# Editing a minibinder against a Bosea YD repeat-containing protein

Target, the YD repeat-containing protein from Bosea: MLWTEHQKRSGWRIPREVYRERCQDEDGNRYTVIVLNDEIGVTTYRLDDGSPVRSVDDCEFEVMATGKFLSRCEG

Starting minibinder: SLLSREEQRELALELIEEVKRRGREKGIHSFEDKKSVYEFISLFMEVMKEDENFRGFSEEEIRLHAVALYNIAYQIERNQ

A model of the two together, with the target as the first chain:
Amino acid sequence: MLWTEHQKRSGWRIPREVYRERCQDEDGNRYTVIVLNDEIGVTTYRLDDGSPVRSVDDCEFEVMATGKFLSRCEG
Amino acid sequence: SLLSREEQRELALELIEEVKRRGREKGIHSFEDKKSVYEFISLFMEVMKEDENFRGFSEEEIRLHAVALYNIAYQIERNQ
Repeated sequence: MLWTEHQKRSGWRIPREVYRERCQDEDGNRYTVIVLNDEIGVTTYRLDDGSPVRSVDDCEFEVMATGKFLSRCEG
Repeated sequence: SLLSREEQRELALELIEEVKRRGREKGIHSFEDKKSVYEFISLFMEVMKEDENFRGFSEEEIRLHAVALYNIAYQIERNQ
């Protein structure tokens, strides 16, 4: 137990939030996509609630578990 | 001390391969299958909890990293 606590930060670098994008689905429901970058140079995406997201193209994301497409909000 | 960029990349790939192995045992085979998303994330969490590189991480930290690793695994598979 104490030994485990002393090793809490054993060197793995966490992904860092770079920015957030406001998006919406076909029905106009709003979502925030959190954009993350990690040390190995990969950009990943998720919603506020932790749901995994992927970038489809310059204009859209997809919520991966449901297949729902989200459009980037302009402005 | 922090892992180097190369060490972290190697660890990520090792975690992905172990998750793929466990997934095959459970009958889930593709990171692109929407029905398996949360099962794979759960597998990433299990594997991470067993690895000393994540010792001391909270459940929330493990979950957030598992989501990121799943996303990386998805991108790798999609680009093959």

All structures and outcomes here were computed by prediction, and none was measured.

## Round 1: Q8L/N53K/R55K/H65L

With Q8L/N53K/R55K/H65L, predicted affinity decreased sharply, and the starting design remained the baseline. The variant could not be placed reliably on the target. In the first helix, Gln8 had lain against target Trp12, Arg13 and Ile40 and hydrogen-bonded to the Arg13 backbone, a bond that a leucine side chain cannot make. That loss may have mattered, but the edits could not be separated.

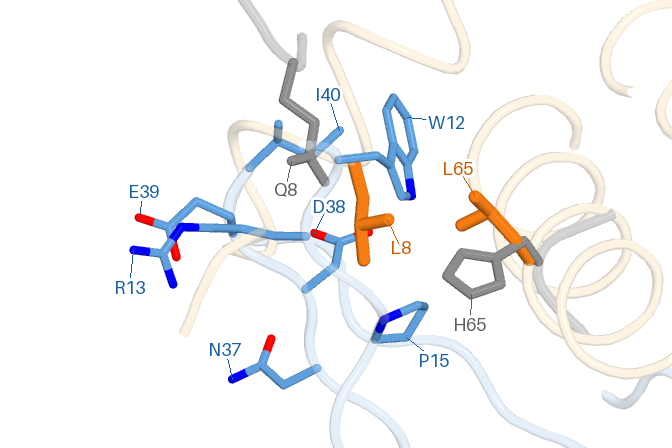
Q8L and H65L, laid onto the earlier pose, near target Trp12, Arg13, Pro15 and Ile40, with old side chains gray, new ones orange and target residues blue. Here and below, any dashes link polar atoms that lie close in one sampled model; the description keeps to bonds found in a majority of the models.

## Round 2: L2N/L3K/K34Y/V67W

The L2N/L3K/K34Y/V67W variant was predicted to bind far worse and was dropped. No dependable binding mode emerged. The N-terminal leucines had covered the target's Gly11–Arg13 loop, Lys34 had rested on target Ala65–Gly67, and Val67 on target Pro52. Polar replacements for the leucines or crowding by the new rings could each have been responsible.

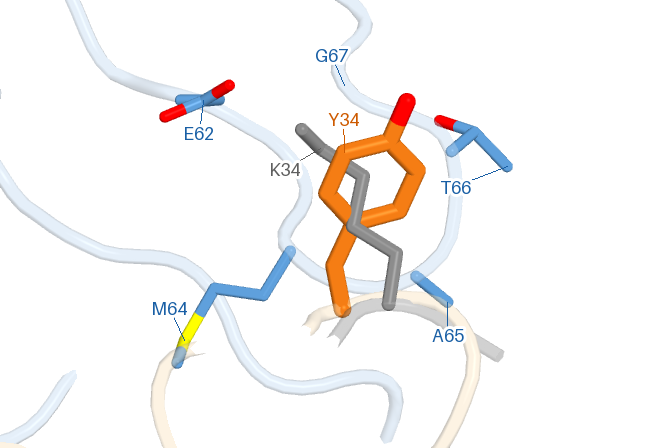
K34Y beside target Met64, Ala65, Thr66 and Gly67.

## Round 3: R63Y/V67D

R63Y/V67D made the modelled interface deteriorate severely, leaving the baseline unchanged and the variant's position uncertain. Both sites lay in the third helix, where Arg63 had made no stable contact while Val67 met target Pro52. Pressing a carboxylate against a nonpolar proline ring seemed the likelier problem, although neither edit was tried alone.

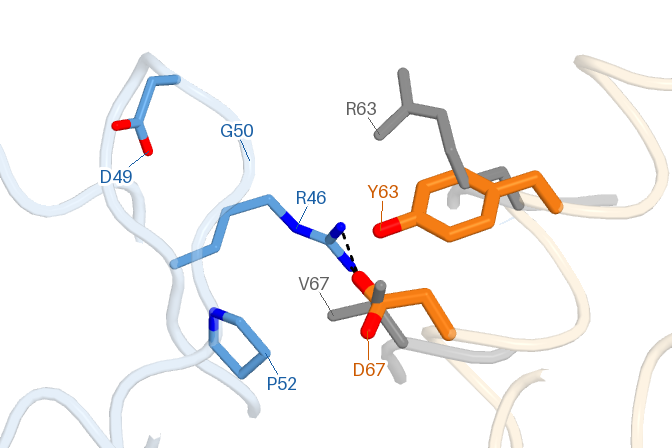
V67D and R63Y with target Arg46, Asp49, Gly50 and Pro52.

## Round 4: L2P/R5A

Predicted affinity increased with L2P/R5A, which became the baseline. Pro2 only grazed target Gly11 and Arg13, where leucine had packed. Ala5, early in the first helix, gave up arginine's hydrogen bond to the target Glu39 backbone and its packing on Glu39 and Ile40. Binder Phe57 gained contact with target Ser10, but the contacts did not readily explain the benefit.

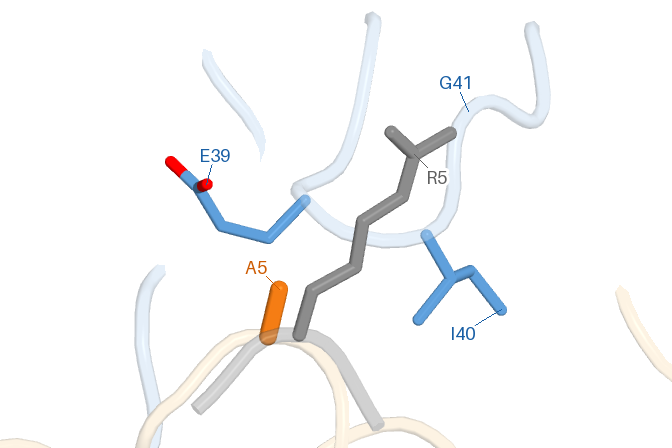
R5A next to target Glu39, Ile40 and Gly41.

## Round 5: A5V

After A5V, the design was predicted to bind worse, so Ala5 stayed. Valine packed against target Ile40, which alanine had only brushed, yet the added contact did not help. Its branched side chain suits a helix less well than alanine does, which may have outweighed the packing.

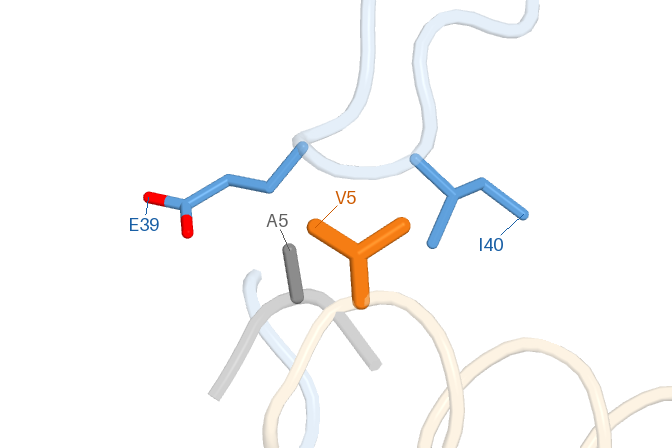
A5V facing target Glu39 and Ile40.

## Round 6: Y38T/L64D

Y38T/L64D brought a large decrease in predicted affinity and was discarded. The prediction settled on no trustworthy complex. Tyr38 in the second helix had covered target Pro52 and Ala65, and Leu64 in the third had leaned on target Arg46. Although aspartate could in principle pair with arginine, both edits removed nonpolar surface, a plausible cause of the decline.

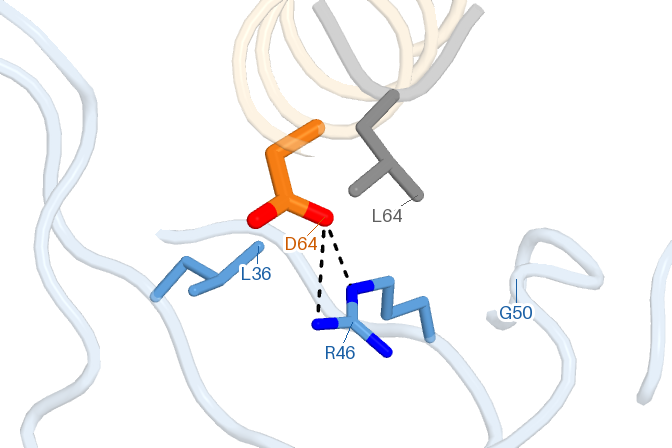
L64D near target Leu36, Arg46 and Gly50.

## Round 7: Q75M

The modelled interface deteriorated with Q75M, and the baseline was kept. Gln75, late in the third helix, had hydrogen-bonded to the backbone of target Thr43, whereas methionine merely skimmed Val42 and Thr43. Binder Asn71 also lost its bond to the target Val53 backbone, while Pro2 gained packing on target Arg13. The exposed strand backbone apparently preferred a polar partner.

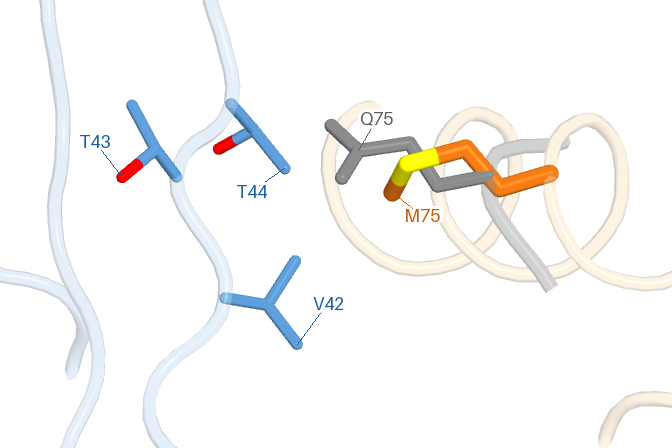
Q75M alongside target Val42, Thr43 and Thr44.

## Round 8: Y38F

Y38F was predicted to bind worse and was not retained. Phenylalanine stayed on target Ala65 but lost tyrosine's packing on Pro52, and binder Phe57 lost its contact with target Ser10. Since only the hydroxyl had been removed, that group may have helped to seat the ring.

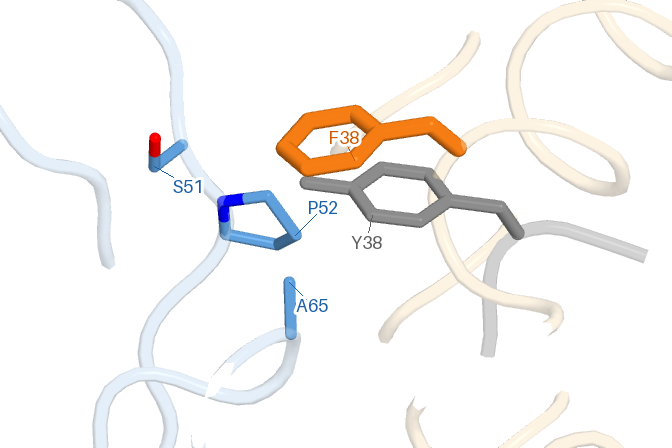
Y38F with target Ser51, Pro52 and Ala65.

## Round 9: A68S

With A68S, the modelled interface improved, and the edit joined the baseline. In the middle of the third helix, alanine had been just within reach of target Thr44. Serine also approached target Pro15 and Leu36, but only faintly and with no hydrogen bond to the target, so the contacts left the gain largely unexplained.

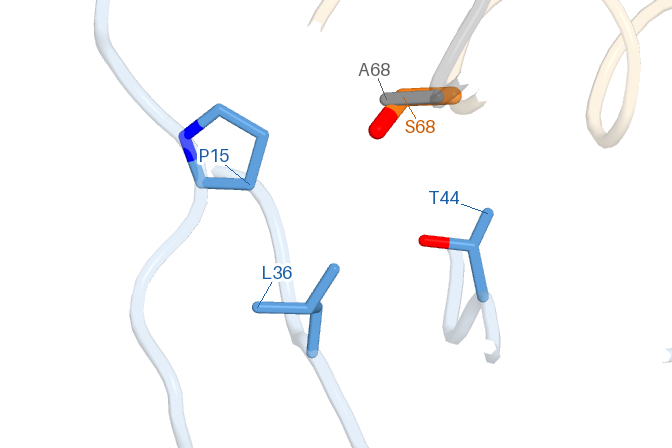
A68S among target Pro15, Leu36 and Thr44.

## Round 10: Q8F/I41V/F57M/L69F

Predicted affinity decreased steeply with Q8F/I41V/F57M/L69F, and the baseline stood. The variant had no reliable placement. Gln8, Phe57 and Leu69 had all touched target Trp12, and Ile41 had touched target Pro52. Reshaping so much of the tryptophan's surroundings may have spoiled the fit, and, as in round 1, the amide that bonded to the target Arg13 backbone was gone.

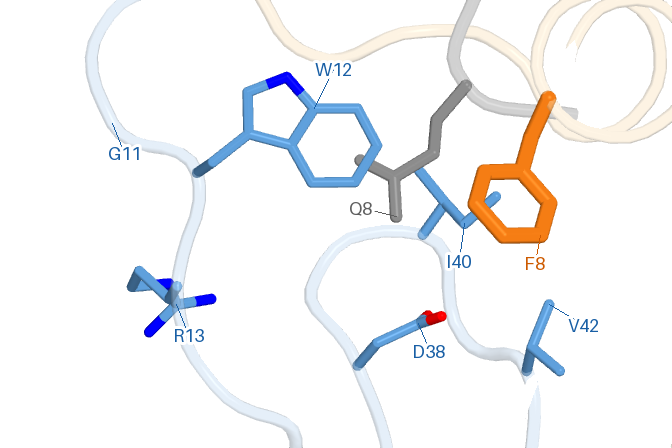
Q8F near target Trp12, Arg13, Ile40 and Val42.

## Round 11: I41A/R55N/L64F/R78K

The I41A/R55N/L64F/R78K variant was predicted to bind much worse and was set aside. Phe64 kept leucine's contact with target Arg46, added a backbone hydrogen bond to it and reached Ile14 and Pro15. Lys78 no longer sat close to the like charge of target Arg54, and Asn55 made no stable contact.

However, Ala41 and Tyr38 both lost touch with target Pro52, and Gln75 lost its bond to target Thr43. These losses probably outweighed the gains, which included a hydrogen bond from binder His65 to target Trp12.

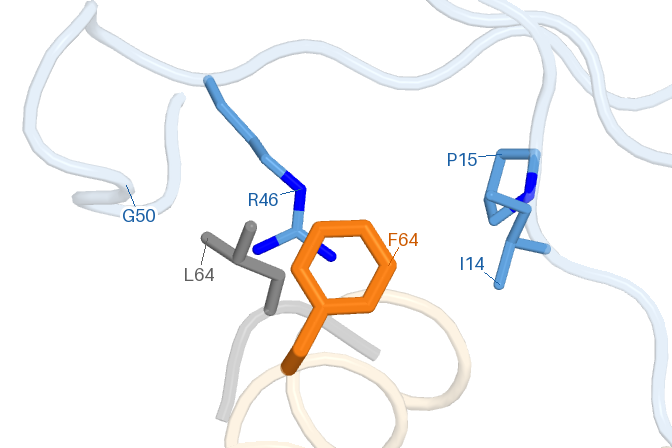
L64F with target Ile14, Pro15, Arg46 and Gly50.

## Round 12: S4N

S4N left predicted affinity essentially unchanged, and the baseline kept serine. Ser4, in the N-terminal loop, had only grazed target Arg13, and asparagine made no lasting contact. The position appeared to contribute little with either side chain.

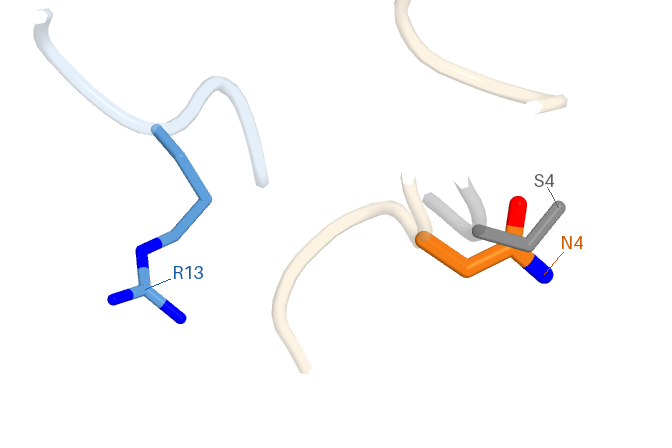
S4N beside target Arg13.

## Round 13: H65N

The modelled interface improved greatly with H65N, making this the new baseline. In the third helix, His65 had packed on target Ile14 and Pro15. Asparagine instead hydrogen-bonded to target Trp12, while binder Leu3 lost its packing on that residue. The smaller amide may have fitted this spot better than the imidazole ring, with the new bond possibly contributing.

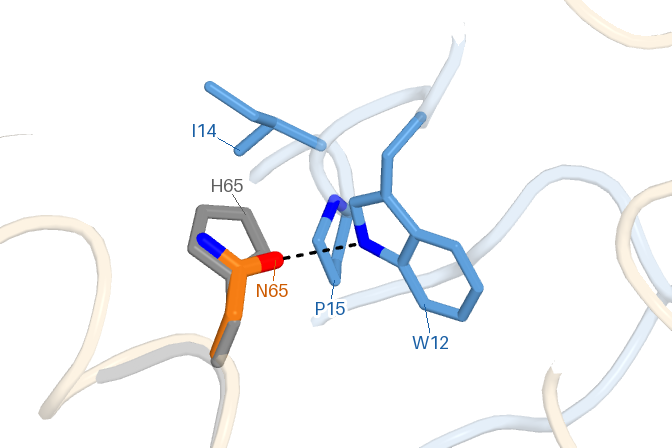
H65N near target Trp12, Ile14 and Pro15.

## Round 14: V37R

V37R caused a large decrease in predicted affinity and was not carried forward. No convincing complex was predicted. Val37 in the second helix had rested on target Ala65, and this single edit suggested that the small nonpolar contact could not accommodate a long, charged side chain.

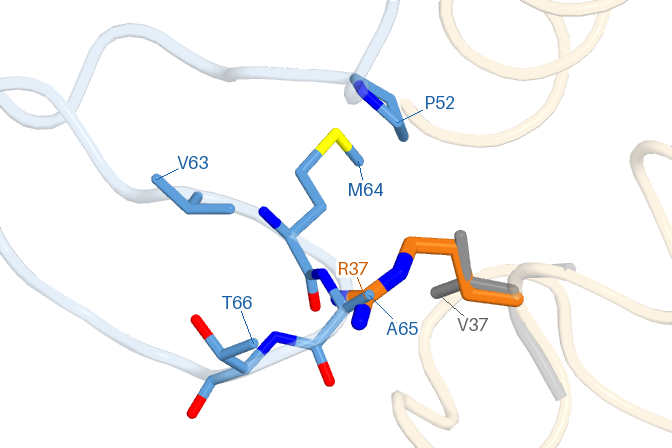
V37R, laid onto the earlier pose, near target Pro52, Met64, Ala65 and Thr66.

## Round 15: L3R/L11Y/R63K/V67G

With L3R/L11Y/R63K/V67G, the modelled interface deteriorated badly, so the baseline held. Arg3 kept the backbone bonds to target Gly11 and Arg13, traded packing on Gly11 for Ser10, and bonded to the Ser10 backbone. Tyr11 still met target Trp12, and Lys63 lost only marginal contacts. Gly67 no longer touched target Pro52. That loss, with glycine's tendency to loosen helices, was a plausible but unisolated cause.

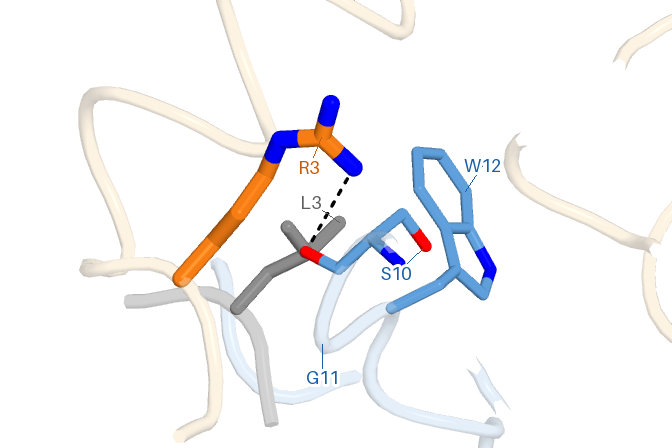
L3R beside target Ser10, Gly11 and Trp12.

## Round 16: A12I/N65L/N71S/Y74W

The A12I/N65L/N71S/Y74W variant was predicted to bind better and became the baseline. Ile12 in the first helix kept alanine's contact with target Trp12 and extended to Ile40. Leu65 exchanged the Trp12 hydrogen bond for packing on target Trp3, Ile14 and Pro15. Ser71 stayed on target Thr44 but lost the bond to the Tyr45 backbone, and Trp74 covered target Arg54 and Met64 without tyrosine's bond to Arg54.

Binder Glu61 and Leu64 also reached target Trp3. Leu3 regained target Trp12, while Phe57 and Leu69 left it. Broader nonpolar packing seemed to compensate for the lost bonds, though no single edit could be credited. Leucine at 65 had also appeared in round 1, so its effect probably depended on the accompanying edits.

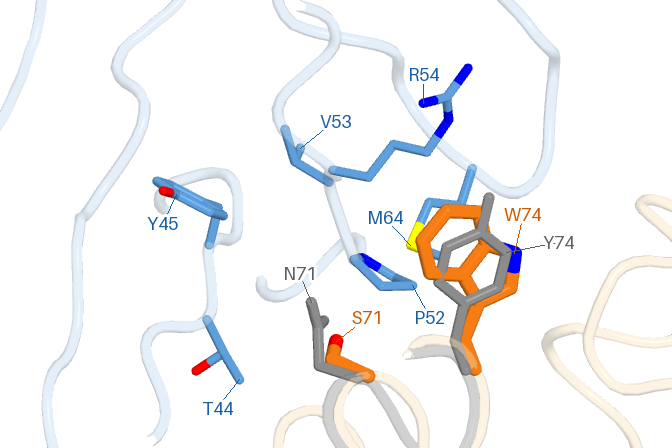
N71S and Y74W with target Thr44, Tyr45, Arg54 and Met64.

## The resulting design

Round 16 gave the best design overall: SPLSAEEQRELILELIEEVKRRGREKGIHSFEDKKSVYEFISLFMEVMKEDENFRGFSEEEIRLLAVSLYSIAWQIERNQ

It carried L2P/R5A/A12I/H65L/A68S/N71S/Y74W relative to the start and was predicted to bind far better, with a confidently modelled interface.

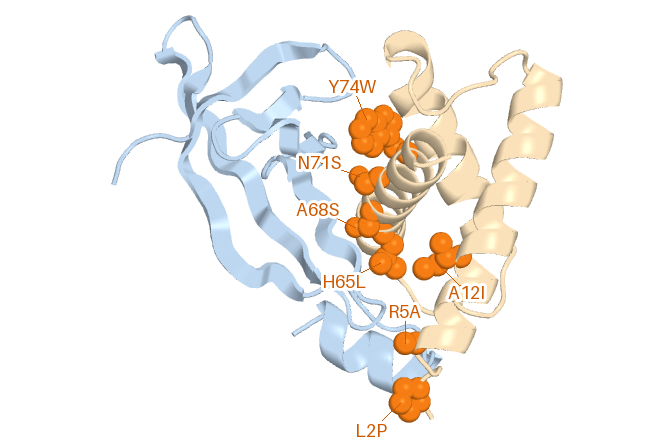
The whole final complex, with the target pale blue, the binder pale orange and side chains that differ from the start as orange spheres.

## What the predictions favor

The predictions favored a largely nonpolar cradle for target Trp12, formed by binder Leu3, Gln8, Leu11, Ile12, Leu15, Asn53 and Phe54. Nearby, binder position 65 did better with asparagine than histidine and, alongside other edits, accepted leucine against target Trp3, Ile14 and Pro15.

A second patch, around target Pro52, Met64 and Ala65, suited hydrophobic and aromatic residues at binder Val37, Tyr38, Ile41, Val67, Tyr70 and Trp74. Tyr38 was best left with its hydroxyl, which in the final model could account for its hydrogen bond to target Ser51. The favored design also kept the glutamines at binder positions 8 and 75, bonded to the backbones of target Arg13 and Thr43, with a small alanine at 5 and serine at 68.

Edits to avoid included arginine at binder position 37, valine at 5, phenylalanine at 38 and methionine at 75. Every variant that replaced Gln8, Ile41, Leu64 or Val67 was also predicted to bind far worse, though always with other edits present. Extra contacts alone were a poor guide, especially when they came at the expense of packing on target Pro52.